Tuning a helical minibinder against shikimate kinase

The target was shikimate kinase from a Saprospiraceae bacterium, an enzyme of the pathway that makes aromatic amino acids. The binder was a 76-residue minibinder. Nothing here was measured experimentally: the structures and the effects on binding are all computational predictions.

Target sequence: MSIFLVGMPGSGKTTTGLAISKELHLPFIDTDQWIEVKTAMKISQIFESKGEAYFREEEHNFLKTWTGKNWIISTGGGMPCFNQNLELMKNNGKIIYLRRPLSVIIESLNNDAMSKRPLLLGKNSESLETLCLQLLLEREPFYLKSDLIIEPDVAFNEIAGLIRRKIY

Starting binder: MDAFDKFIEVVDRFWEENPDDEEIHAITAEAANEAFAALLAYLDNGGSDMTIEELLEKLLEEFYAEIEKLYREERR

In silico complex, binder last:
Amino acid sequence: MSIFLVGMPGSGKTTTGLAISKELHLPFIDTDQWIEVKTAMKISQIFESKGEAYFREEEHNFLKTWTGKNWIISTGGGMPCFNQNLELMKNNGKIIYLRRPLSVIIESLNNDAMSKRPLLLGKNSESLETLCLQLLLEREPFYLKSDLIIEPDVAFNEIAGLIRRKIY
Amino acid sequence: MDAFDKFIEVVDRFWEENPDDEEIHAITAEAANEAFAALLAYLDNGGSDMTIEELLEKLLEEFYAEIEKLYREERR
Repeated sequence: MSIFLVGMPGSGKTTTGLAISKELHLPFIDTDQWIEVKTAMKISQIFESKGEAYFREEEHNFLKTWTGKNWIISTGGGMPCFNQNLELMKNNGKIIYLRRPLSVIIESLNNDAMSKRPLLLGKNSESLETLCLQLLLEREPFYLKSDLIIEPDVAFNEIAGLIRRKIY
Repeated sequence: MDAFDKFIEVVDRFWEENPDDEEIHAITAEAANEAFAALLAYLDNGGSDMTIEELLEKLLEEFYAEIEKLYREERR
């Protein structure tokens, strides 16, 4: 039975998924990285050259073609929200929402963008906060339908143990 | 990606056929994670002499070697 990690970009799904993988001895895959391997393109290149609709279809194709049975699967932030993907995830495993405060998400995303020019980051930081709030309001109704919600007060080193108790 | 699907199938089979064997589960998970990391590094570096299919087949052989080593060590 596979585990799908869902949550906002910047919520630490990949880092958390790898830690869970090591502690529970379950293999790990990141769907964004799977799409990059399959297409031989970075996510940004896919959006620029093929568009968002193509990327959302690739996310849907992962769920339609995925045969792994006992995997920790980190999903892109939008993946549960399109193409009835949430229902496909429920049919193939359990869904776990990594719930994080918006401020933590924004800080994480700003750190990922530290290679960008500082002037653009200043303007981008203000736009990023507004964008993250809009995305959260649109997407959290899907994340909240998860089988387990990891609230922010759960310590990082306790997450795998909680999953073992609640899911297994 | 026929080779990747084959790799997933082998990984799952070993996990499911050995439901109470923590050592098999750990080796299986590590091998799968190393295989995927190798694929990402291959793409990040613009490829190599080896195709993705050849790389996955090599990683599968290494996985079988680790399992065989475990069984030999249990006979001591």

The site on the target ran from Ser21 through the His25–Pro27 loop and a strand carrying Phe28 and Ile29 to a helix bearing Gln33, Trp34, Glu36 and Val37. Alongside lay the stretch from Trp66 to Trp71. The binder's first helix mainly covered that stretch, while its second ran from the target's His25 to beyond Val37. Each candidate was built on the baseline, meaning the best design so far, and compared with it.

The H25S/N33Y variant was predicted to bind far less tightly than the starting baseline. Binder Asn33 had hydrogen-bonded to the target's Ser21 and Phe28 backbone, and tyrosine gave up both bonds to lean against Leu18. Binder His25 had rested against the target's own His25, which serine hardly reached. Hydrogen bonds from binder Trp15 and Glu16 also disappeared, so the disturbance seems to have spread to the first helix.

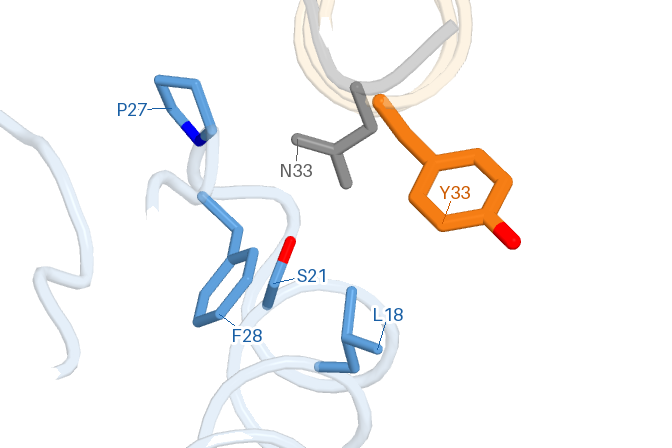
N33Y near target Leu18, Ser21 and Phe28, with the old side chain in gray, the new one in orange and target residues in blue. Dashes in these pictures mark polar contacts in a single prediction; only those that persist from model to model count as bonds in the text.

With W15N/L40M, predicted affinity held about steady. Binder Trp15 had hydrogen-bonded to the backbone of target His25 and lain against Leu26 and Asn70, whereas asparagine only grazed Pro27. Methionine at 40 kept the leucine's contact with target Gln33 but lost Val37. Binder Met1 picked up target Lys38, but the contacts do not really explain why so much could be shed without cost. The baseline stayed.

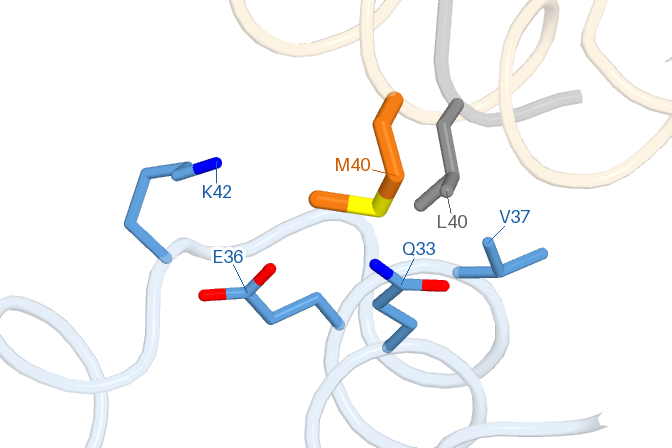
L40M beside target Gln33, Glu36 and Val37.

A29Y/A32M made predicted binding much weaker. Binder Ala29 had sat snugly against target His25, Leu26 and Pro27, and tyrosine reached instead toward Ser21 and Lys22, keeping only His25. Methionine at 32 added target Pro27 to the alanine's contact with Trp71. Meanwhile binder Phe4 and Asp12 lost packing, as though the added bulk had propped the binder away from the surface.

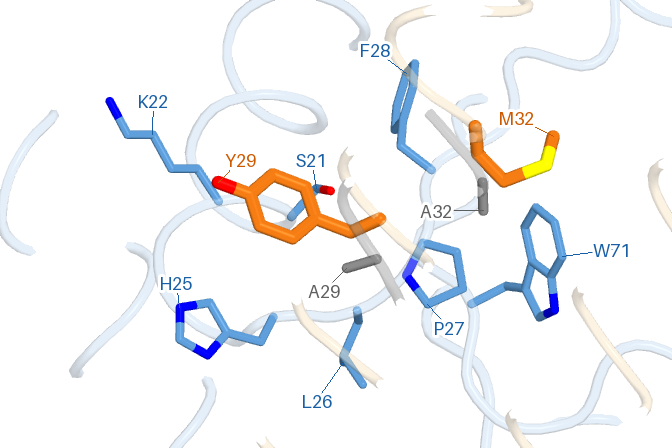
A29Y/A32M with target Ser21, Lys22, His25, Leu26, Pro27 and Trp71.

Next came F36M/L39K, which hurt binding in the model. Binder Phe36 had spread across target Ile29, Gln33, Trp34 and Val37, and methionine retained only Ile29. Lysine at 39 lost the leucine's hold on Val37 and found no stable partner. Both substitutions uncovered the same largely hydrophobic patch, a plausible cause of the loss.

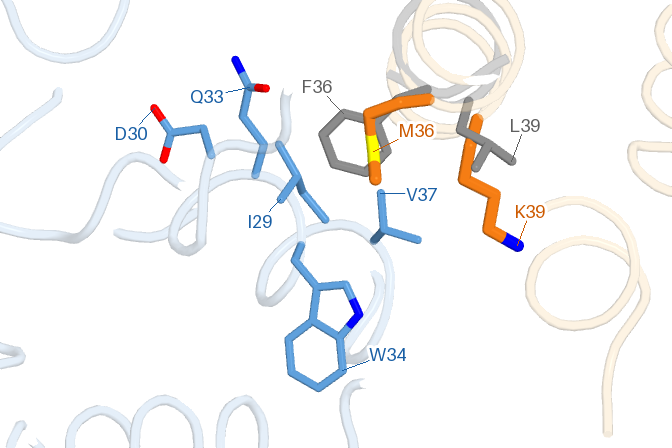
F36M/L39K around target Ile29, Gln33, Trp34 and Val37.

What E16Q/N33G did was sharply reduce predicted binding. Glutamine at binder position 16 traded a hydrogen bond to target Asn70 for contact with Lys69. Glycine at 33 had no side chain to bond with Ser21 or Phe28, and it tends to loosen a helix too. I suspect position 33 mattered more, since the Asn70 bond had also vanished in W15N/L40M without a net penalty.

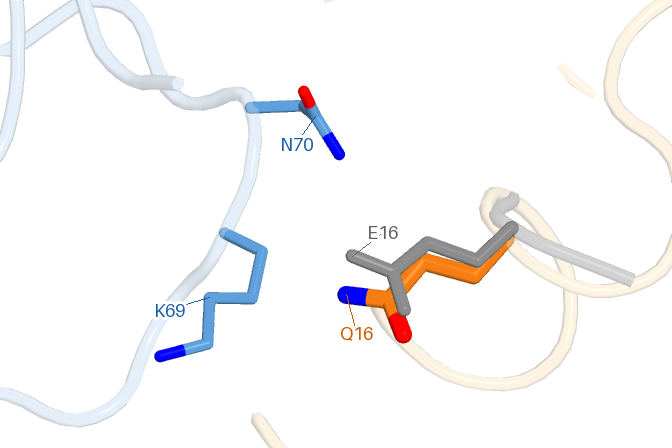
E16Q beside target Lys69 and Asn70.

The V11I/F36T variant was computed to bind about as tightly as the baseline and was not kept. Isoleucine at binder position 11 preserved the valine's contact with target Trp71 and added Pro27. Threonine at 36 abandoned the phenylalanine's patch, only brushing Phe28 and Gln33, and binder Asn33 lost its hydrogen bonds. The isoleucine may have compensated, but the contacts give no convincing account of this result.

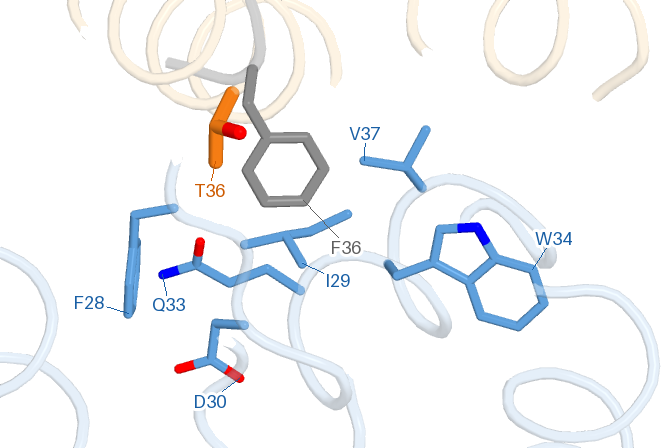
F36T near target Phe28, Ile29, Gln33, Trp34 and Val37.

With E22P/D44R, predicted affinity rose, and this candidate became the baseline. Arginine at binder position 44 replaced the aspartate's salt bridge to target Lys42 with one to Glu36. Reversing a charge can work when the surface offers partners of both signs. Proline at 22 gave up the glutamate's hydrogen bond to target His25, though proline often suits the beginning of a helix. The first helix also gained contacts with target Trp66, Asn70 and Trp71. Neither substitution was tried alone, so the credit belongs to the pair.

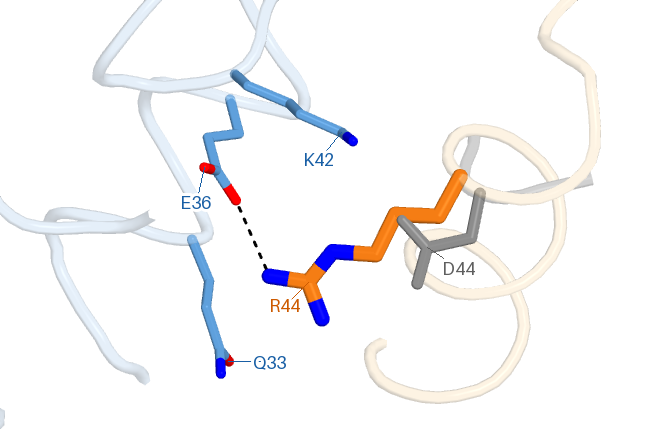
D44R with target Gln33, Glu36 and Lys42.

E16D/F36T made predicted binding weaker than in this new baseline. The shorter aspartate at binder position 16 still hydrogen-bonded to target Asn70. Threonine at 36 again let go of Trp34 and Val37, and binder Phe7 and Val11 slipped off target Trp71. Given the earlier neutral result with F36T, the cost of losing the ring probably depended on the surrounding residues.

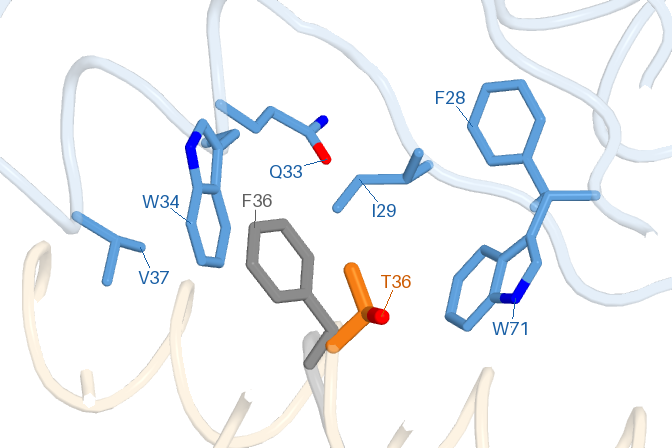
F36T with target Phe28, Ile29, Gln33, Trp34, Val37 and Trp71.

Then came F36Y/R44A, which badly hurt predicted binding. Tyrosine at binder position 36 kept target Gln33 but left Trp34 and Val37 for Leu18, Phe28 and Asp30, perhaps because its hydroxyl was poorly suited to the original spot. Alanine at 44 removed the salt bridge to target Glu36. A new salt bridge from binder Glu16 to target Lys69 evidently did not make up the difference.

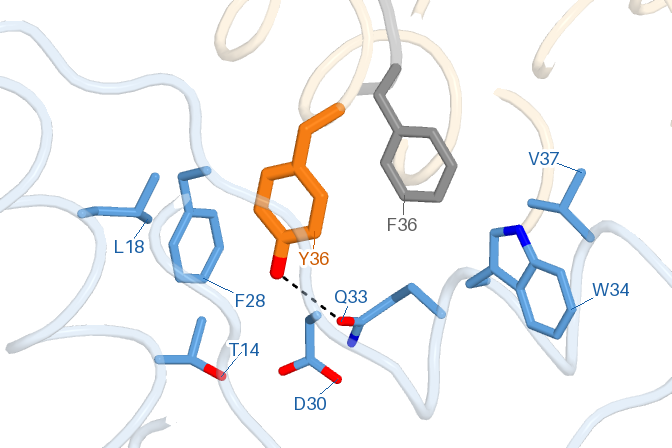
F36Y among target Leu18, Phe28, Asp30, Gln33, Trp34 and Val37.

What F4I/A29G did was greatly reduce modelled binding. In the baseline, binder Phe4 nestled among target Ile29, Trp34, Phe62 and Trp66, whereas isoleucine reached only Val37. Glycine at 29 kept just a faint touch on target Leu26 and Pro27. Losing the aromatic ring, losing the close-fitting methyl group and softening the helix could each have contributed.

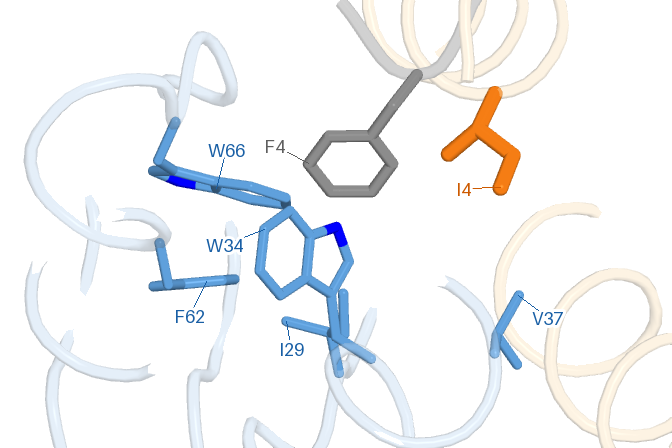
F4I with target Ile29, Trp34, Val37, Phe62 and Trp66.

The I8V/L43V variant was predicted to bind more tightly and took over as the baseline. Valine at binder position 8 met target Trp66 and Trp71 just as isoleucine had. Valine at 43 kept the leucine's contact with Val37 and added Ala40. Elsewhere, binder Met1 replaced Phe4 against target Trp34, and Ala32 replaced Phe7 against Trp71. Slightly smaller hydrophobic side chains may have let the helices settle better, although these modest shifts do not establish that.

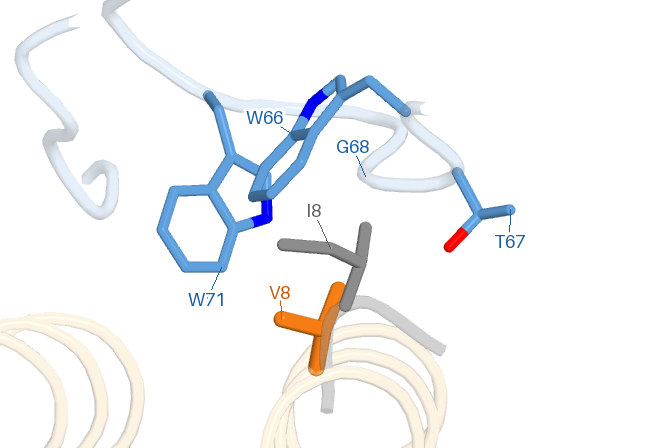
I8V beside target Trp66 and Trp71.

With M1I/L39E, predicted affinity stayed about level, so the baseline stood. Isoleucine at the binder's N-terminus kept the methionine's contact with target Trp34 and added Val37. Glutamate at 39 still lay against Val37, presumably through its methylene groups. Unlike the earlier lysine, it brought in a charge without giving up the contact.

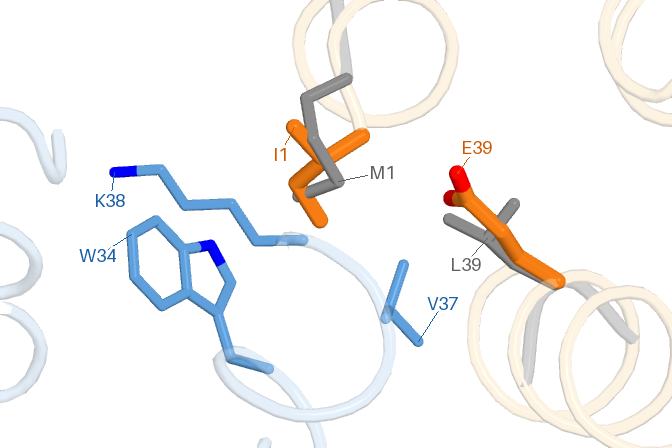
M1I/L39E near target Trp34, Val37 and Lys38.

P22A/N33F made predicted binding weaker. At binder position 22, alanine skimmed target His25 much as proline had. Phenylalanine at 33 behaved like the earlier tyrosine, exchanging the hydrogen bonds to target Ser21 and Phe28 for contact with Leu18. Extra packing by binder Phe4 and Val11 did not rescue it, suggesting that this spot favors a small polar group over hydrophobic bulk.

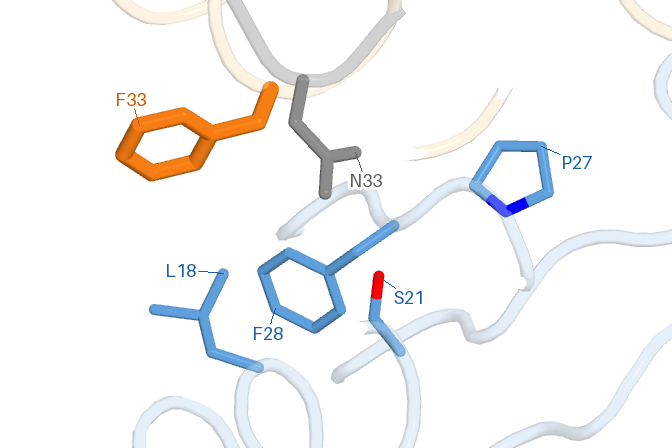
N33F with target Leu18, Ser21 and Phe28.

A29F/F36S came next, and it hurt predicted binding severely. Phenylalanine at binder position 29 extended toward target Ser21 and Lys22 and lost Pro27, echoing the tyrosine there. Serine at 36 made a hydrogen bond to the backbone of target Phe28 but surrendered all of the ring's packing. Binder Ala26, Leu40 and Val43 lost contacts as well, consistent with a poorly seated second helix.

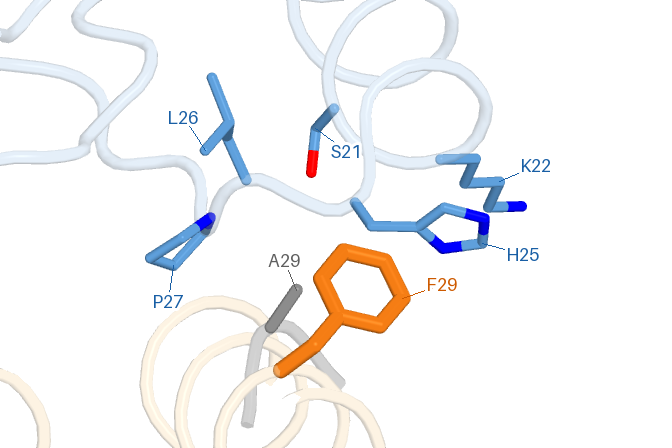
A29F against target Ser21, Lys22, His25, Leu26 and Pro27.

What P22F/A26Q did was leave predicted binding essentially as it was, and it was not kept. Phenylalanine at binder position 22 engaged target His25 no more than proline had, and glutamine at 26 maintained the alanine's contact with the same residue. Both positions probably sit at the rim, where larger side chains can point into solvent.

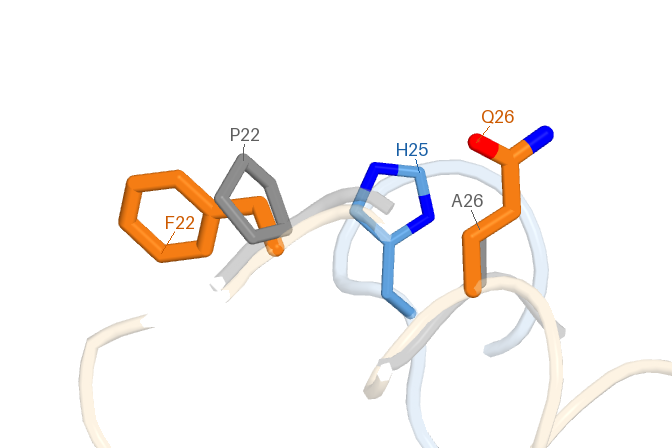
P22F/A26Q beside target His25.

The best design overall therefore carried I8V/E22P/L43V/D44R. It was predicted to bind better than the starting binder, with a confidently modelled interface.

Final binder: MDAFDKFVEVVDRFWEENPDDPEIHAITAEAANEAFAALLAYVRNGGSDMTIEELLEKLLEEFYAEIEKLYREERR

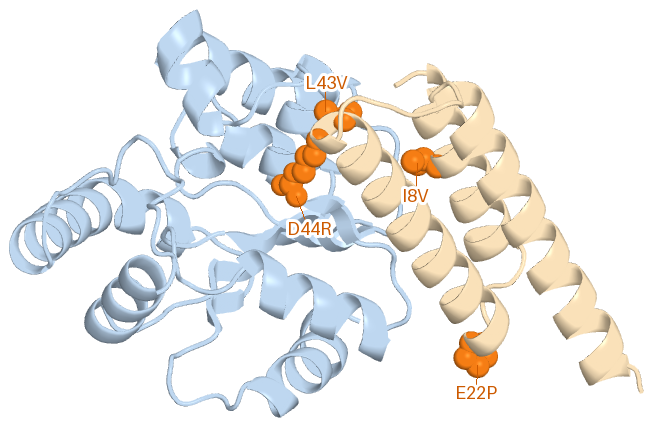
The whole final complex, with the target in pale blue, the binder in pale orange and the side chains that differ from the start as orange spheres.

Because substitutions always came in pairs, what this target wants has to be inferred. The predictions favor a close fit in the middle of the binder's second helix, with alanine at 29 against the target's His25–Pro27 loop and asparagine at 33 bonding to Ser21 and the Phe28 backbone. Every candidate with an aromatic residue or glycine at either position fared worse. Phenylalanine is the safest choice at binder position 36, covering target Ile29, Gln33, Trp34 and Val37, although one threonine candidate broke even.

On the first helix, the predictions favor keeping Phe4 and a compact hydrophobic residue at 8 for the target's Trp66 and Trp71 surface, with binder Asp12, never varied, hydrogen-bonding to target Lys69 and Trp71. At the far end of the second helix, they favor valine at 43 against target Val37 and Ala40, and arginine at 44 facing Glu36. Binder positions 1, 15, 22, 26 and 40 look more forgiving, as does 39 when its contact with Val37 survives. The things to avoid are crowding the target's loop, replacing the hydrogen bonds of binder Asn33 with bulk, and uncovering the patch around target Trp34 and Val37.